Engineer: The target is human RNA polymerase II subunit RPB7: MFYHISLEHEILLHPRYFGPNLLNTVKQKLFTEVEGTCTGKYGFVIAVTTIDNIGAGVIQPGRGFVLYPVKYKAIVFRPFKGEVVDAVVTQVNKVGLFTEIGPMSCFISRHSIPSEMEFDPNSNPPCYKTMDEDIVIQQDDEIRLKIVGTRVDKNDIFAIGSLMDDYLGLVS

The starting minibinder is: SNRPKSARELALEAMAAELEDQLDVPLDQKEELDGKGDEAAKEAIDDKIFAIMIKFKAVMRALEIVRQ

This is the structural model for those sequences.
Amino acid sequence: MFYHISLEHEILLHPRYFGPNLLNTVKQKLFTEVEGTCTGKYGFVIAVTTIDNIGAGVIQPGRGFVLYPVKYKAIVFRPFKGEVVDAVVTQVNKVGLFTEIGPMSCFISRHSIPSEMEFDPNSNPPCYKTMDEDIVIQQDDEIRLKIVGTRVDKNDIFAIGSLMDDYLGLVS
Amino acid sequence: SNRPKSARELALEAMAAELEDQLDVPLDQKEELDGKGDEAAKEAIDDKIFAIMIKFKAVMRALEIVRQ
């Protein structure tokens, strides 16, 4: 789920930033450009931990901009099918539960919620609950789910999850 | 708040509700395939579910901005 990996990124720098503050400028641009982004290969970049190397700049034709190859390490978040993870419920409706696993969206369909839990549209907020009301799942609750499918779309990863095992559901 | 919602906010809420409704058919289709072993058909239905999820997230992000 969370991994500490080596990555590379290219920083395009305007000539006005050349000088004694170059390192700080490259560091700030790196954070701004990579943190919170996602690739299908490495997942979501959560935080840059180290800058390992700032390579020699390559002057770009026509404008005087310089391209710096930067090698860095970051903590990334990458989902795998079959993983059991905790998520926060963001929306509850008749089709299921919309949740977030850190930066990743995960949907749990009504068919992947145990049949003992019924949707109650009239509660505020709406919820899924057992008949005896011993367990109630609603917005902002933390739940434990199994990832059963993932898809990459551009710079994002989406998941489908399930609550259909005895140890899954509301985290108490 | 008790403030009237803008036309943009109302339109985004309607889009979100429509996308939720669009999930009914592919979810029912996937349930009908449960245990029947047609993996290509299941994958095609999952692609449709994911396409709706992607649009839904975009609409909900836009709503968050409008509600600020």

Analyst: All structures and effects here come from comparing computed models, not from measurement.

Engineer: Is L27->Q/I49->W in the binder a good or bad idea?

Analyst: Bad; predicted binding drops sharply. In the starting design, L27 on helix 1 rests against target V95, F107 and S109, and I49 on helix 2 against target I160. The mutant cannot be placed reliably. Making one hydrophobic contact polar and the other much bulkier may spoil the fit.

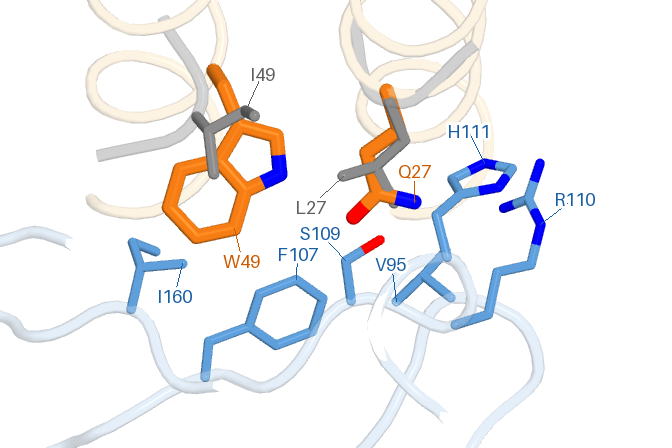
L27->Q/I49->W near target V95, F107, S109 and I160, with old side chains gray, new ones orange and target residues blue. Dashes in these pictures mark polar contacts in a single prediction; some don't hold up in repeat predictions, and the text doesn't count them.

Engineer: Is complex formation favoured or disfavoured by E43->W/K57->W?

Analyst: Disfavoured, in the prediction. W43 gains packing and a backbone hydrogen bond with target R151, which E43 only grazed. W57 lies against target S105, C106, F107 and F158, but gives up lysine's hydrogen bond to S105 and salt bridge to D156. The added packing apparently doesn't repay those losses.

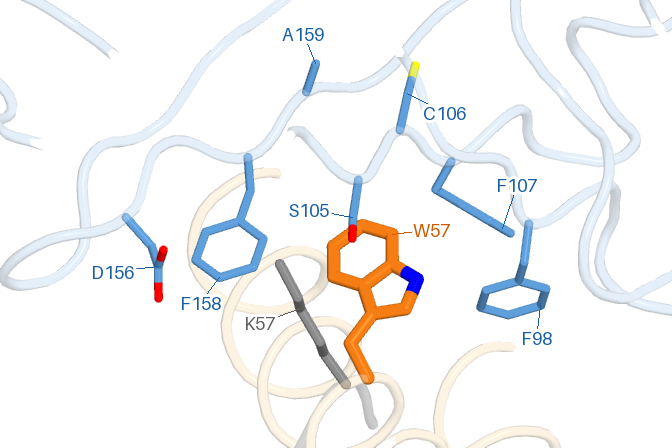
K57->W beside target S105, F107, D156 and F158.

Engineer: Rate E31->Q/F50->L/K57->Q for binding.

Analyst: Harmful, the models suggest. Q31 adds a hydrogen bond to target H111, but the smaller L50 loses target T150, and neutral Q57 trades lysine's partners for target F98. Binder D24 also loses its salt bridges. No single mutation can be blamed.

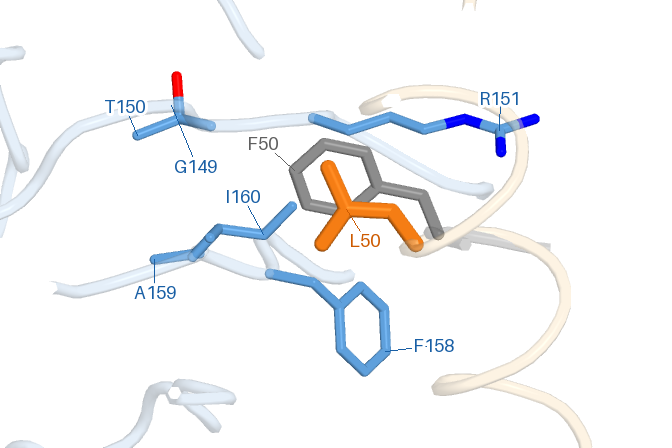
F50->L among target T150, R151, F158 and I160.

Engineer: E43->Q/I54->Y: good idea or bad?

Analyst: Bad; expected binding falls steeply. E43 hardly reached target R151, while I54 sat against target D153 and F158. Tyrosine may crowd that spot, but there is no dependable bound structure to confirm it.

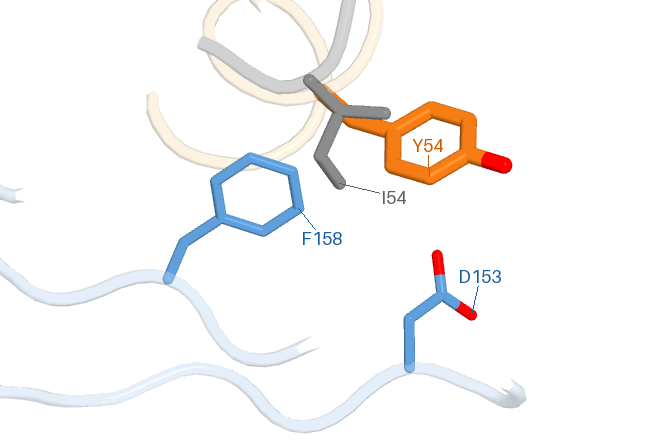
I54->Y beside target D153 and F158.

Engineer: Does D21->E/M53->W favour or disfavour the complex?

Analyst: Neither; predicted formation is about unchanged. E21 keeps the salt bridge to target K94. W53 retains methionine's target partners F107 and F158, adds F98, S105 and C106, and hydrogen-bonds to the backbone of A159. Binder L23 and F56 lose packing, perhaps cancelling the gain.

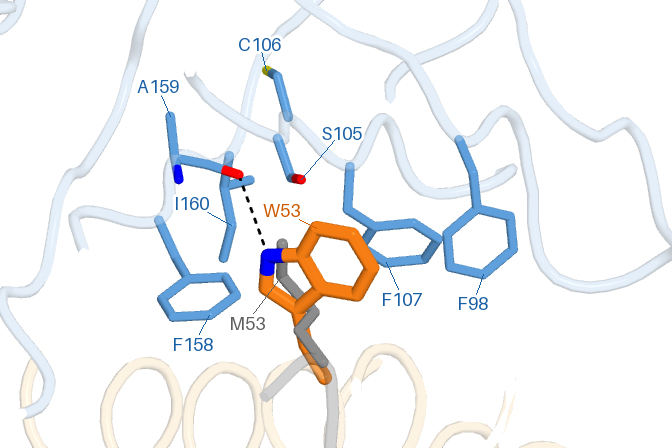
M53->W among target F98, F107, F158 and A159.

Engineer: How would you rate E20->H/L27->T/E43->D?

Analyst: Neutral, by prediction. H20 keeps the hydrogen bond to target N93 and adds Q91 and F98 as partners. The shorter T27 loses target V95, and D43 makes no lasting contact. The salt bridges to target K94 also go, so gains and losses may balance.

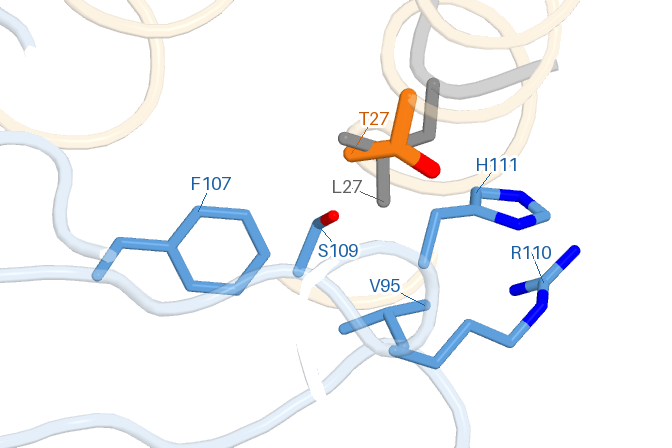
L27->T near target V95, F107 and S109.

Engineer: Is D28->E/F50->D a good or bad idea?

Analyst: Bad; modelled binding drops and the binder sits differently. D28 held target R110 and H111, while F50 covered target T150, R151 and F158 through I160. Neither replacement keeps a stable contact. A small, charged aspartate is probably a poor substitute for a ring lying across those strands.

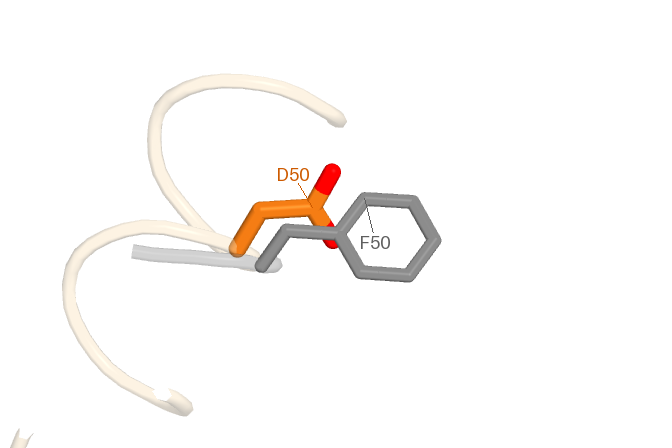
F50->D, with the old binder overlaid on the new pose and no target residue near enough to draw.

Engineer: Is the complex favoured or disfavoured by E20->N/F50->D/M53->F?

Analyst: Strongly disfavoured, with no convincing placement predicted. Previously E20 hydrogen-bonded to target N93, M53 touched target F107 and F158, and F50 spanned the strands. Both mutants carrying D50 fare badly, which casts suspicion on it without isolating it.

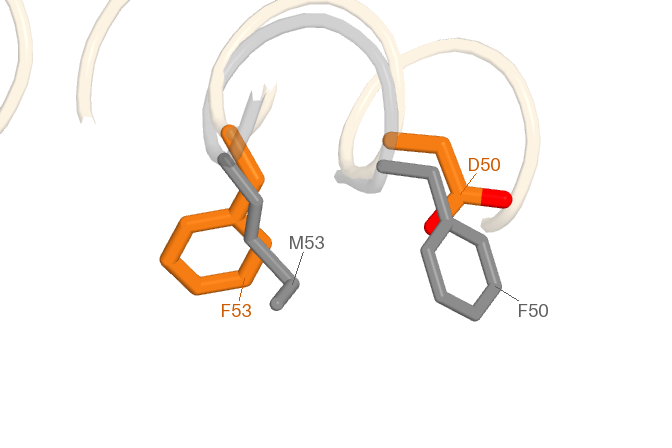
F50->D/M53->F, with the old binder overlaid on the new pose and no target residue within drawing range.

Engineer: Rate L27->H/K57->Y.

Analyst: Very harmful to predicted binding. It replaces both the leucine against target V95 and F107 and the lysine paired with target D156. Losing hydrophobic fit and charge pairing together could explain it, though the complex is too uncertain to show new contacts.

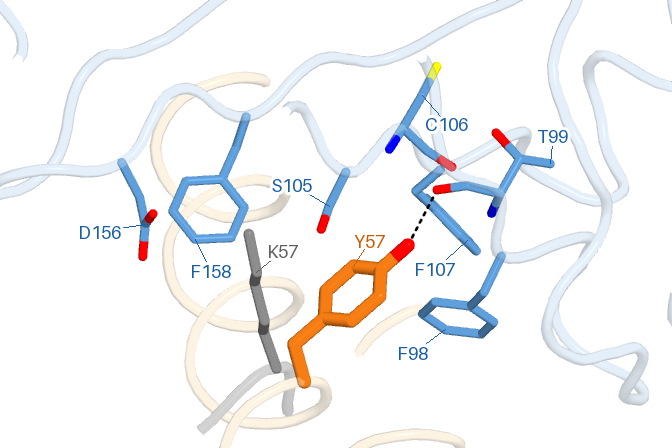
K57->Y near target S105, F107, D156 and F158.

Engineer: L23->M/D24->Y/D46->M: good idea or bad?

Analyst: Neither, really; computed binding holds steady. M23 meets target V95 and F107 as leucine did. Y24 exchanges salt bridges to target K94 and R110 for packing against R110, while M46 settles against target I160, which D46 only brushed. That packing may compensate. The starting design remains the incumbent.

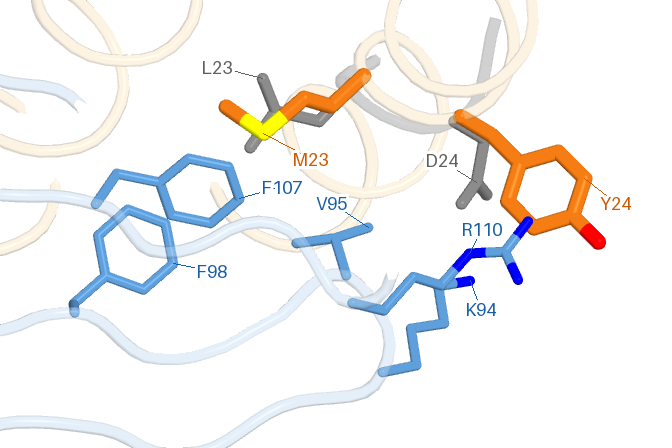
L23->M/D24->Y beside target K94, V95, F107 and R110.

Engineer: Does A16->H/E20->I favour or disfavour the complex?

Analyst: Favours it, in the prediction, and this mutant becomes the incumbent. A16 had no regular partner, whereas H16 hydrogen-bonds to target Q91. I20 gives up glutamate's hydrogen bond to target N93 but nestles against N93, K94, V95 and F98. A nonpolar side chain plausibly suits that partly hydrophobic patch, though either mutation could supply the gain.

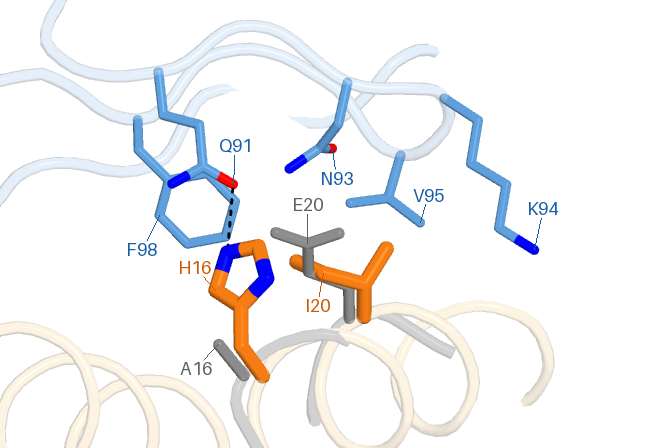
A16->H/E20->I by target Q91, N93, K94, V95 and F98.

Engineer: Rate F50->Y/I54->F against that incumbent.

Analyst: Harmful, according to the models. Y50 adds hydrogen bonds to the backbone of target G149 and T150 but loses A159. F54 reaches beyond isoleucine's partners to target R151, D156 and I157. Meanwhile binder I20, L23 and L27 each lose some packing, so extra bulk on helix 2 may unsettle helix 1.

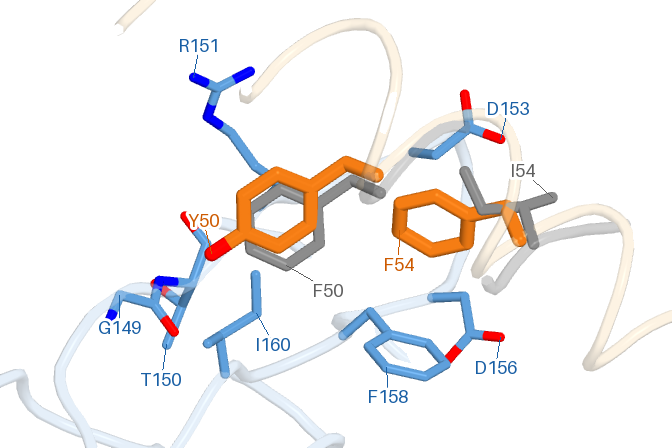
F50->Y/I54->F among target G149, T150, D153 and F158.

Engineer: Is P26->L/I54->A/F56->D a good or bad idea?

Analyst: Good; predicted affinity rises slightly, and all three carry forward. Position 26 stays off the interface, though leucine generally suits a helix better than proline. A54 keeps target F158 but loses D153, and D56 only skims target Q91 and F98, where F56 packed. Binder D24 gains contacts with target K94, V95 and R110, but the contacts don't clearly explain the improvement.

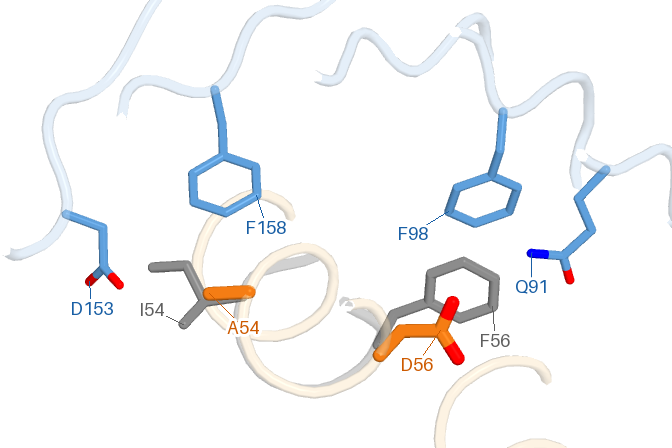
I54->A/F56->D near target Q91, F98, D153 and F158.

Engineer: Is formation favoured or disfavoured by F50->L/D56->H/M60->L?

Analyst: Disfavoured, as modelled. H56 gains a hydrogen bond to target Q91 and packing against F98, while L60, like methionine, scarcely reaches Q91. L50 again loses target T150. Both mutants with that leucine fall behind, suggesting the site prefers an aromatic ring.

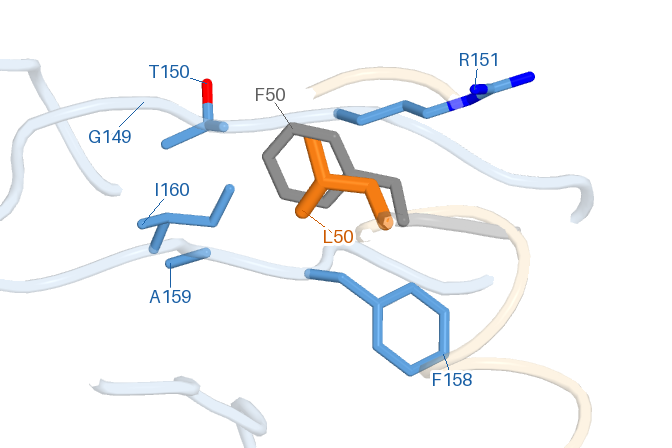
F50->L facing target T150, R151, F158 and I160.

Engineer: How do you rate E32->A/A54->P/A62->G?

Analyst: Slightly beneficial, by prediction, so it becomes the incumbent. Positions 32 and 62 have no persistent target contact before or after. P54 keeps target F158 and regains D153, and binder L23, I49 and D56 gain packing. Proline's compact ring may fit here, although it usually strains helices and its effect isn't isolated.

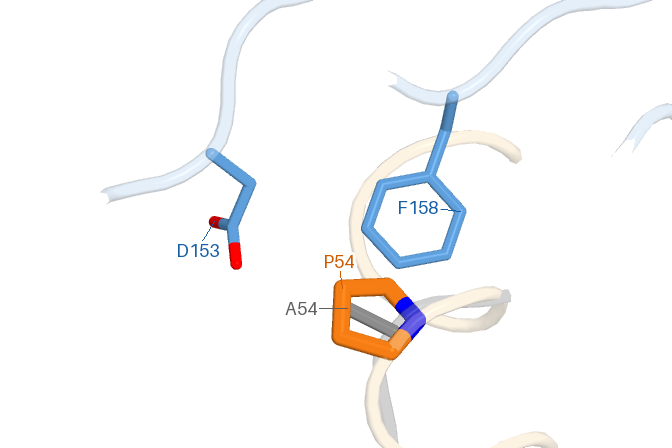
A54->P beside target D153 and F158.

Engineer: F50->Y/D56->H: good idea or bad?

Analyst: Neither; expected binding stays level, and the incumbent stands. Y50 keeps most of phenylalanine's packing and hydrogen-bonds to the backbone of target G149 and T150. H56 engages target Q91 and F98, as D56 now does. Tyrosine thus seems tolerated, hinting that F54 was the earlier pairing's problem.

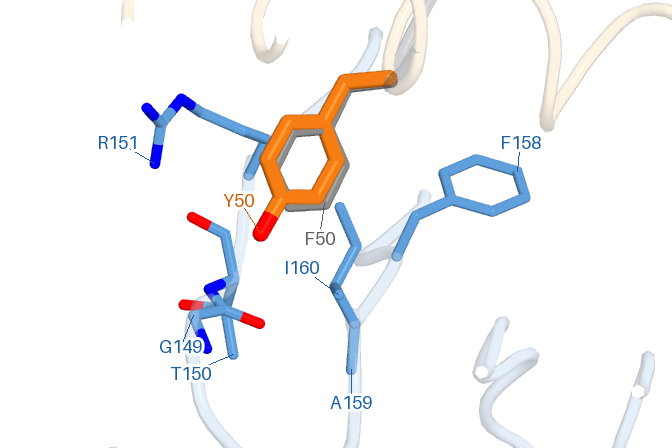
F50->Y among target G149, T150, R151 and F158.

Engineer: Which design comes out best?

Analyst: The one carrying A16->H/E20->I/P26->L/E32->A/I54->P/F56->D/A62->G. Its interface is confidently modelled, and its predicted binding is far better than the starting design's: SNRPKSARELALEAMHAELIDQLDVLLDQKEALDGKGDEAAKEAIDDKIFAIMPKDKAVMRGLEIVRQ

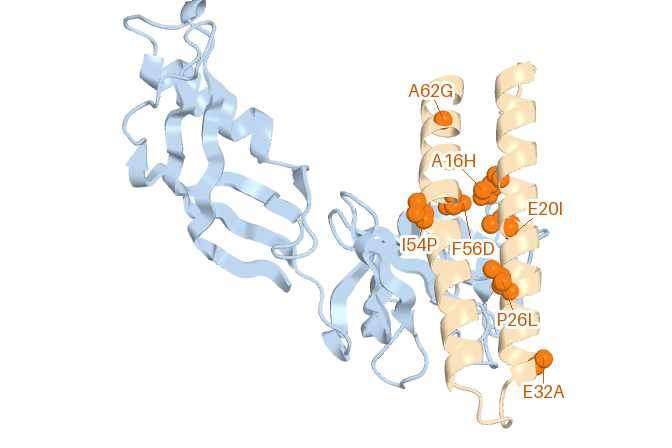
The whole final complex, with the target pale blue, the binder pale orange and side chains that differ from the start as orange spheres.

Engineer: What does this target want from a binder?

Analyst: On helix 1, the predictions favour nonpolar I20, L23 and L27 around target V95 and F98, with H16 hydrogen-bonding to target Q91. Acidic D21, D24 and D28 complement target K94 and R110, though D24 appears replaceable.

On helix 2, they favour an aromatic ring at 50 across target T150, R151 and F158 through I160, hydrophobic residues at 49 and 53 against target F107, and a compact residue at 54. D47 pairs with target R151 and K57 with target D156, while 56 can be polar, facing target Q91.

Avoid aspartate or leucine at binder position 50, large aromatics at 54, and replacing K57. Every mutant with such a change has weaker predicted binding, although each also carries other mutations.